Researcher: The target is an ABM domain-containing protein from Mycoplasmatota, possibly one domain of it: MIFAKATLYQVKEEKLKGFVDYMFILTKKTRMLSNNLSFEYGFNGKDIILFERWTSLQEYENHIKTQEYSKELSTLKKMSRGVVVLYSMDTLS

The starting binder is a nanobody, numbered sequentially along the chain: QVQLVESGGGLVQVGGSLRLSCVVSGSYSSVSILGWYRQAPGKRREMVADITSGGITDYAGSVKGRFTISRDNAKKTSYLQMNNVKPEDTGVYYCRLEGSGVYWGQGTQVTVSS

A model of the two together, with the target as the first chain:
Amino acid sequence: MIFAKATLYQVKEEKLKGFVDYMFILTKKTRMLSNNLSFEYGFNGKDIILFERWTSLQEYENHIKTQEYSKELSTLKKMSRGVVVLYSMDTLS
Amino acid sequence: QVQLVESGGGLVQVGGSLRLSCVVSGSYSSVSILGWYRQAPGKRREMVADITSGGITDYAGSVKGRFTISRDNAKKTSYLQMNNVKPEDTGVYYCRLEGSGVYWGQGTQVTVSS
Repeated sequence: MIFAKATLYQVKEEKLKGFVDYMFILTKKTRMLSNNLSFEYGFNGKDIILFERWTSLQEYENHIKTQEYSKELSTLKKMSRGVVVLYSMDTLS
Repeated sequence: QVQLVESGGGLVQVGGSLRLSCVVSGSYSSVSILGWYRQAPGKRREMVADITSGGITDYAGSVKGRFTISRDNAKKTSYLQMNNVKPEDTGVYYCRLEGSGVYWGQGTQVTVSS
């Protein structure tokens, strides 16, 4: 089952430029992983929505538990006044 | 209303250089990604280079080391310096802006001749 997740980052106004720079780099790194099928972000007003697709939920969970990705998640959260999971699901087709 | 206007395209010899410019007009977010994409006949439009407002760049592997993207935020302009051009660089080059929306320029033709 392909795993799909979308996250809204309510980015702190003063951090937005740095957040976009960071996300730009993170996107390049993440798309290089064989288990990542897509990793895309876009503007939603001043906020950022990140869309992810992974080969399975297990591969996603293995990835987010790595020390390197844990740092990435912490950095994104620190730049945000809020983080909202819009959806998190196995896809049926 | 956001408009992008490319210039600097034309005929260039293999191994030569060309500089493309894209001027952005209208109201858009100061935090944005400017890019250059290209399309050869019968092929998909492909990314060539991107640059963030903070100056972080990315390049397609086929142009890395030969092309340089830059931007002047005060002039609302992005540049693509194309060095050591090859026949496979022939195509229509499009400027792209991503901010509160996605905007494209009209394209400028680059033709590499032997």

Where do they meet?

Modeller: The structures and binding effects here are all computed, not measured. The site is mostly helical, including target L16, K17, V20, D21, F24, I25 and K28, with Y41 and F43 on a strand. In the binder's CDR1, V31 contacts target L16, K17, V20 and F43, while I33 meets V20, F24 and Y41. In CDR2, binder D50, T52, I56 and D58 surround target F24. Binder T52 also hydrogen-bonds to target D21, and binder D58 forms a salt bridge with target K28.

Researcher: Take that as the parent sequence. What about I to R at position 33 with D to F at position 58?

Modeller: Predicted binding is much weaker, and the binder has no reliable placement. Arginine brings charge to a hydrophobic patch, while phenylalanine cannot form the salt bridge to target K28. Either could be responsible.

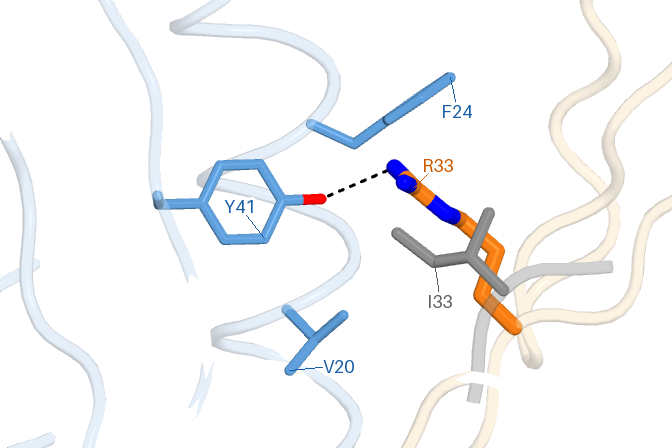
I to R at position 33 beside target V20, F24 and Y41, with the old side chain gray, the new one orange and the target's residues blue. Only one of the repeated predictions is pictured each time, with dashes for its possible hydrogen bonds; a bond that most other predictions lack is treated as absent in the text.

Researcher: And I to F at position 33 with D to Q at position 58?

Modeller: This design scores far below the parent sequence, with its position uncertain. Phenylalanine is hydrophobic but may be too bulky beside target F24, and glutamine gives up the charge facing target K28.

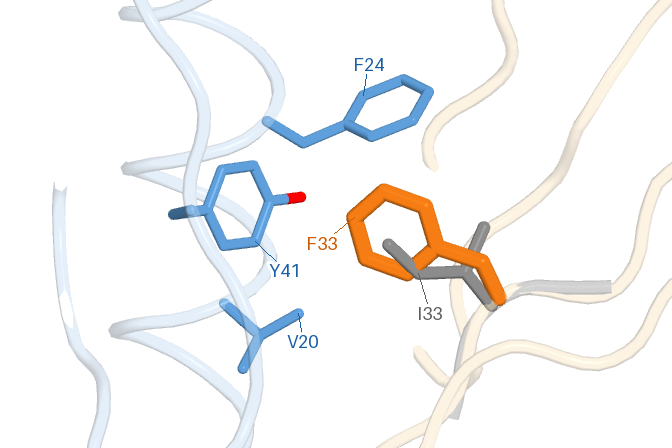
I to F at position 33, overlaid on the parent pose near target V20, F24 and Y41.

Researcher: Within CDR2, what about T to S at position 52 and I to P at position 56?

Modeller: Computed binding goes down sharply, and no dependable arrangement emerges. Serine keeps a hydroxyl but loses a methyl near target F24. Proline restricts the backbone where isoleucine lies against target D21, F24 and I25, so it may distort the loop.

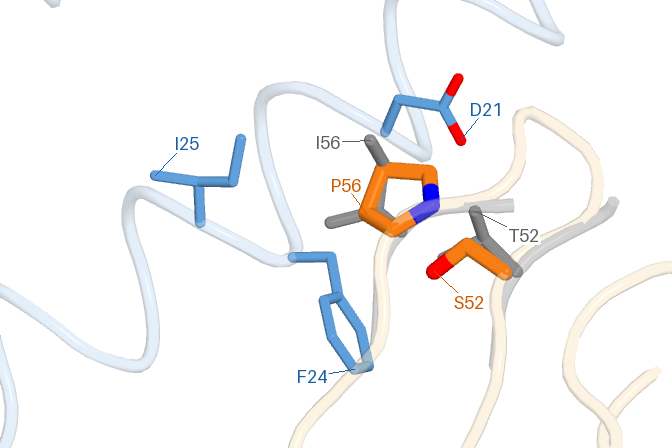
T to S at position 52 and I to P at position 56, overlaid on the parent pose near target D21, F24 and I25.

Researcher: Next, V to L at position 31 with G to F at position 99, in CDR3?

Modeller: The pair is predicted to impair binding severely, leaving the complex poorly defined. Binder V31 nestles among target L16, K17, V20 and F43, and binder G99 just brushes F43. Both replacements add bulk there, so crowding is plausible.

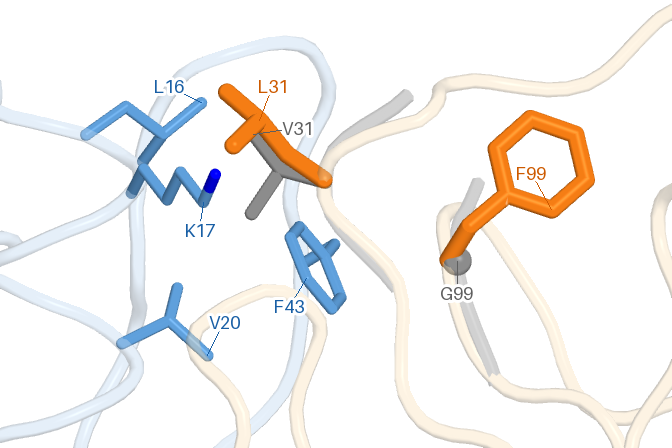
V to L at position 31 and G to F at position 99, overlaid on the parent pose near target L16, K17, V20 and F43.

Researcher: How about I to P at position 33 and D to Q at position 50?

Modeller: Predicted binding is weaker, without a trustworthy pose. Both original residues touch target F24. Proline could disturb the binder's backbone, and glutamine removes a negative charge, but their effects cannot be separated.

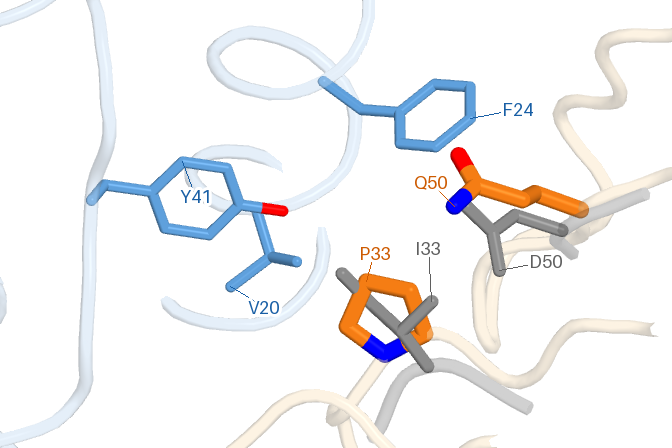
I to P at position 33 and D to Q at position 50, near target V20, F24 and Y41.

Researcher: What happens with D to E at position 50 and D to W at position 58?

Modeller: Computed binding goes up, and this becomes the parent sequence. Binder E50, one carbon longer than aspartate, keeps target F24 and takes over the salt bridge to K28. Binder W58 spreads across target F24 and K28 and newly reaches I25 and M32. The pair seems to add hydrophobic coverage while preserving the charge pairing, though binder I33 loses contact with target Y41, and binder E98 with target F43.

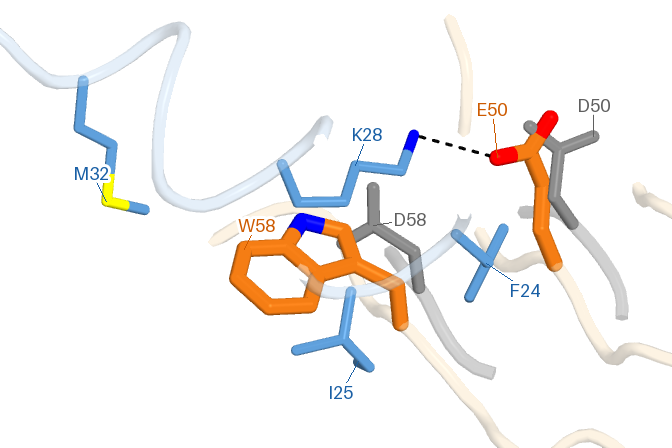
D to E at position 50 and D to W at position 58, beside target F24, I25, K28 and M32.

Researcher: From there, G to S at position 54 with G to R at position 99?

Modeller: It scores below the parent sequence. Binder S54 gains a hydrogen bond to target D21, while binder R99 only skims target F43, as glycine does. The contacts don't explain the decline; perhaps a loop needs glycine's flexibility.

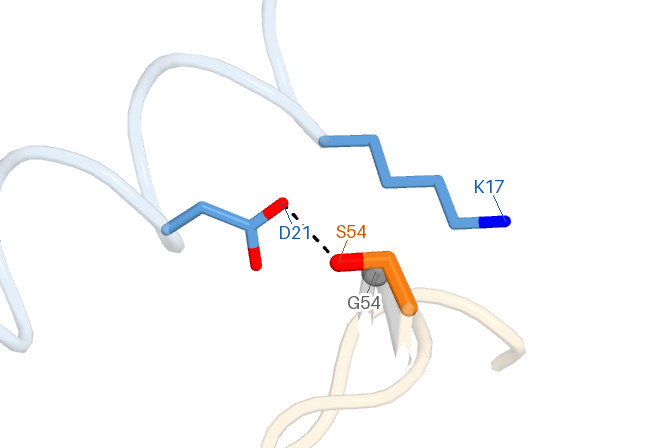
G to S at position 54, near target K17 and D21.

Researcher: And G to A at position 54 with G to P at position 99?

Modeller: Predicted binding is far weaker. Binder A54 hardly reaches target D21, although binder P99 now rests against target Y41 and F43. Restricting the two backbones may cost more than that added contact repays.

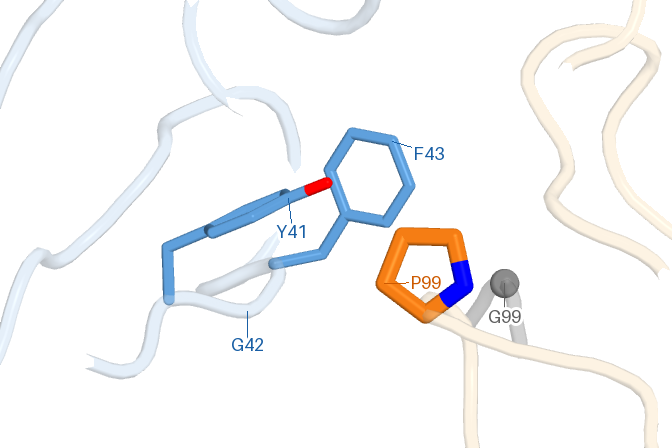
G to P at position 99 near target Y41, G42 and F43, with the old binder overlaid on the new pose.

Researcher: What about E to I at position 50 with W to D at position 58?

Modeller: These replacements are predicted to impair binding greatly, and the placement becomes unreliable. They remove both the glutamate paired with target K28 and the ring covering F24, I25 and M32. Restoring aspartate at binder position 58 apparently cannot compensate.

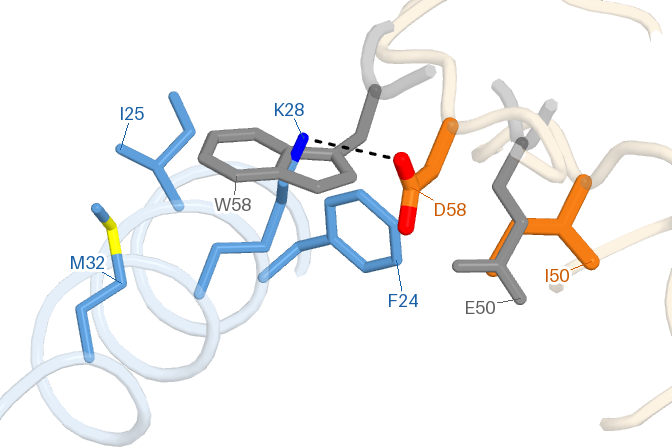
E to I at position 50 and W to D at position 58, near target F24, I25, K28 and M32.

Researcher: Consider I to F at position 56 and G to N at position 99.

Modeller: Computed binding goes down. Binder F56 retains target D21 and I25 but loses F24, and binder W58 loses target I25, suggesting that the rings fit poorly together. Binder N99 adds nothing evident, barely grazing target F43.

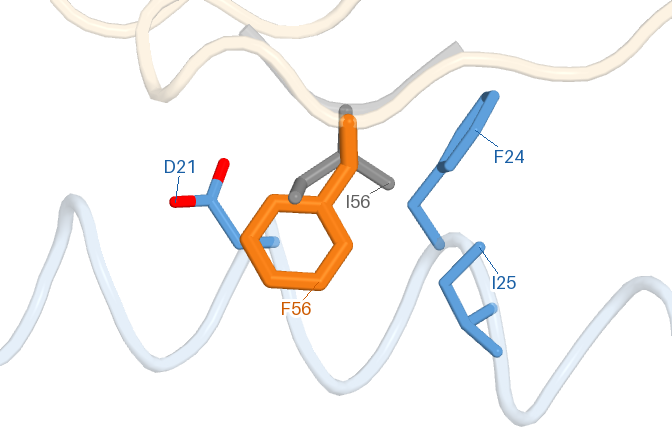
I to F at position 56, beside target D21, F24 and I25.

Researcher: How does T to Y at position 52 fare with I to V at position 56?

Modeller: It scores well below the parent sequence, with no convincing pose. Tyrosine probably cannot fit where threonine meets target F24 and hydrogen-bonds to D21. Valine is the milder change, trimming one carbon, but is not tested alone.

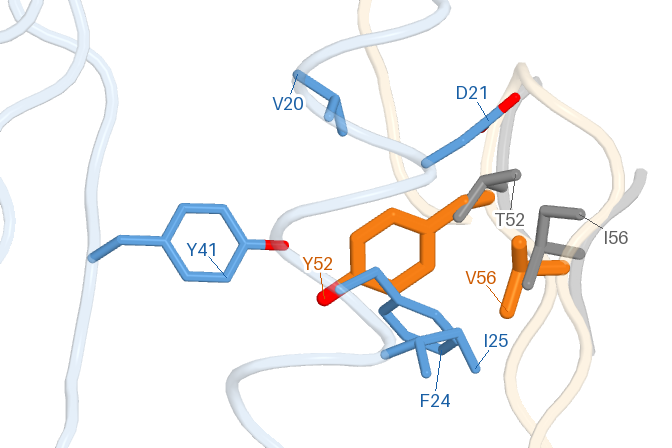
T to Y at position 52 and I to V at position 56, overlaid on the parent pose near target V20, D21, F24, I25 and Y41.

Researcher: And I to L at position 56 with G to F at position 99?

Modeller: Predicted binding is much weaker, and the arrangement is uncertain. Leucine shifts the branch point facing target F24 and I25. Phenylalanine at binder position 99 also appears in an earlier steep decline, making it a suspect, though an unproven one.

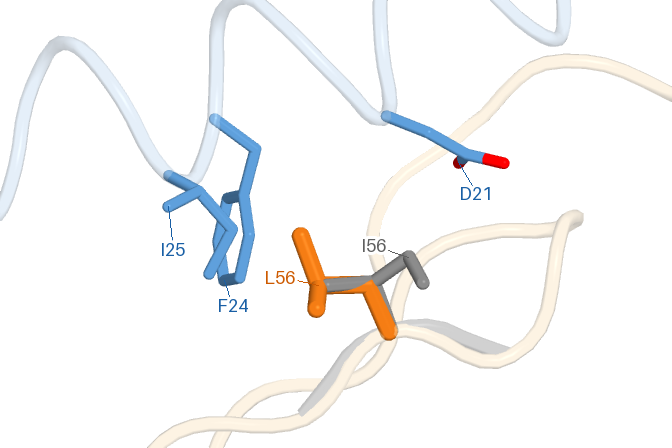
I to L at position 56, overlaid on the parent pose near target D21, F24 and I25.

Researcher: What about I to V at position 56 with E to S at position 98?

Modeller: Predicted binding is stronger, so both carry forward. Binder V56 keeps isoleucine's contacts with target D21, F24 and I25. Binder E98 has only a glancing contact with target Y41, and S98 has no consistent partner. Shedding an unpaired charge may help, but the contacts don't establish why. Valine's presence here points to tyrosine as the likelier problem in their earlier pairing.

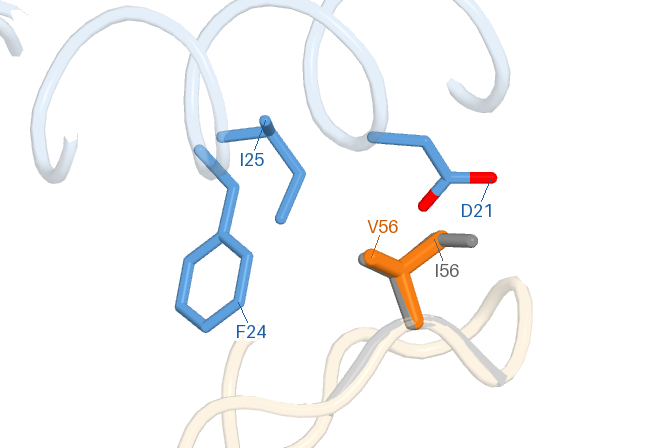
I to V at position 56, beside target D21, F24 and I25.

Researcher: Now W to D at position 58 with S to F at position 100?

Modeller: Computed binding drops steeply. Binder D58 takes the salt bridge to target K28 from binder E50 and gives up target I25 and M32. Binder F100 gains target F43, G45 and K46, and binder I33 regains Y41, but binder V31 loses F43 and T52 lies less closely against D21. The gains seemingly cannot offset losing tryptophan's broad surface and those neighbouring contacts.

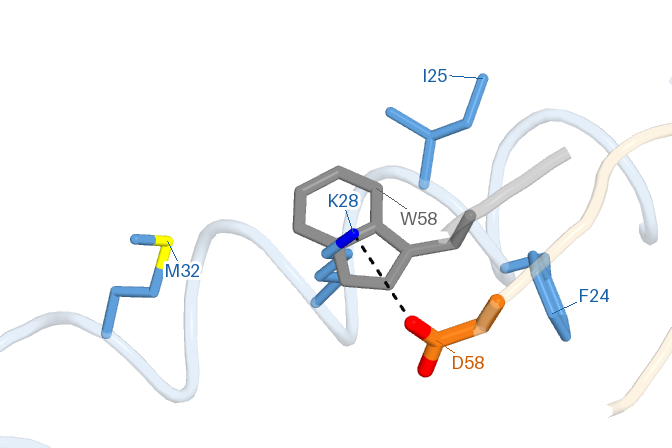
W to D at position 58, near target F24, I25, K28 and M32.

Researcher: And T to S at position 52 with S to R at position 53?

Modeller: This design scores far below the parent sequence and has no settled placement. Serine again removes threonine's methyl near target F24, while arginine puts a positive charge near target K17, which may repel it.

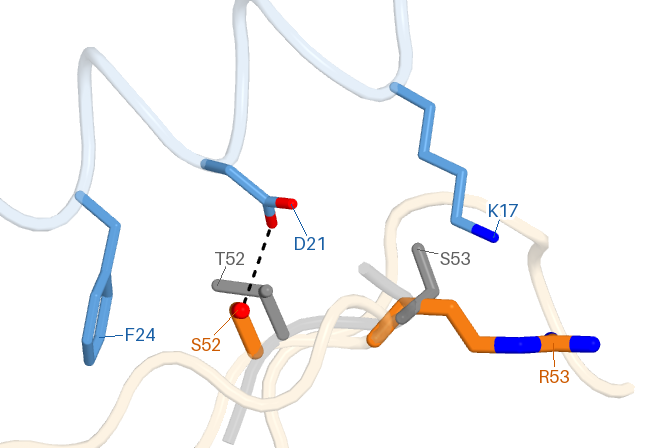
T to S at position 52 and S to R at position 53, near target K17, D21 and F24.

Researcher: What about I to L at position 33 with T to P at position 57?

Modeller: They are predicted to impair binding. Binder L33 still meets target F24, and binder P57, like threonine, just brushes target F24 and I25. These unchanged contacts offer no explanation, though proline may strain CDR2.

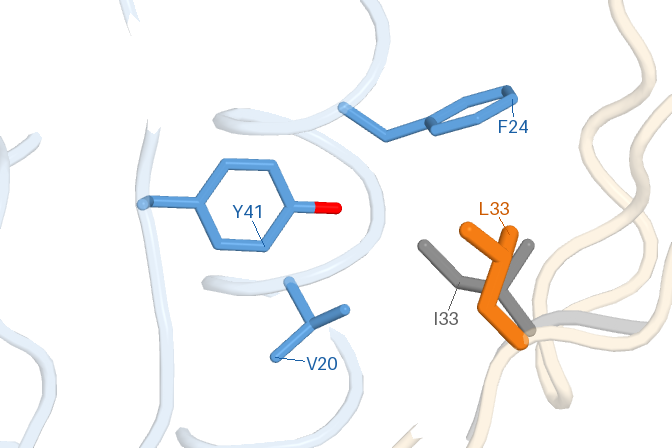
I to L at position 33, near target V20, F24 and Y41.

Researcher: How about S to T at position 53 with S to Y at position 100?

Modeller: The design scores above the parent sequence and replaces it. Both serines barely reach the target, whereas binder T53 leans against target K17 and binder Y100 against target F43. An extra methyl suits lysine's hydrocarbon stem, and a ring suits an aromatic neighbour, so either or both may contribute.

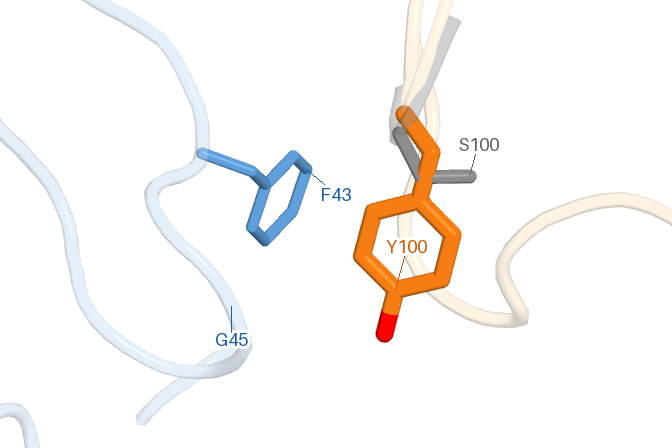
S to Y at position 100, beside target F43 and G45.

Researcher: And G to S at position 54 with G to A at position 99?

Modeller: Predicted binding is weaker. Binder S54 touches target K17 and hydrogen-bonds to D21, binder I33 gains target V20, and binder A99 stays marginal at target F43. However, three binder residues lose target contacts: T53 with K17, W58 with M32 and Y100 with F43. The replacements appear to unsettle the existing fit.

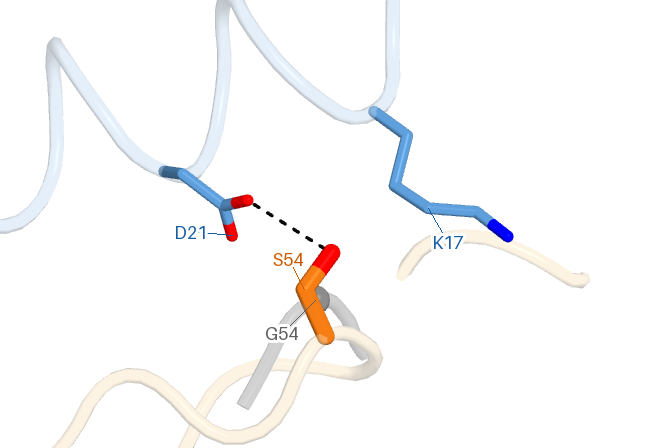
G to S at position 54, beside target K17 and D21.

Researcher: Which design comes out best overall?

Modeller: The one carrying E50, T53, V56, W58, S98 and Y100. Its predicted binding is much stronger than the start's, and its interface is confidently modelled. Its sequence is: QVQLVESGGGLVQVGGSLRLSCVVSGSYSSVSILGWYRQAPGKRREMVAEITTGGVTWYAGSVKGRFTISRDNAKKTSYLQMNNVKPEDTGVYYCRLSGYGVYWGQGTQVTVSS

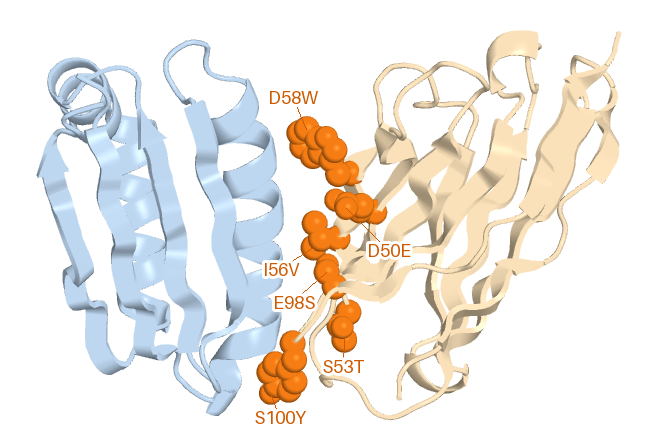
The whole final complex, with the target pale blue, the binder pale orange and side chains differing from the start as orange spheres.

Researcher: What does this target want from a binder?

Modeller: The predictions favor surrounding target F24 with compact, branched side chains, here binder I33, T52 and V56, with T52 also hydrogen-bonding to target D21. They favor a broad aromatic at binder position 58 over target F24, I25, K28 and M32, alongside a glutamate at position 50 long enough to pair with K28. Binder V31 supplies a small hydrophobic group among target L16, K17, V20 and F43, flanked by binder T53 at K17 and the aromatic Y100 at F43. Position 98 can be small and neutral.

They disfavor designs with large side chains at binder positions 33, 52 or 56, with prolines at the positions tried, or lacking the glycines at 54 and 99, even when a new hydrogen bond appears. Since every replacement comes paired with another, these preferences remain inferences about individual positions.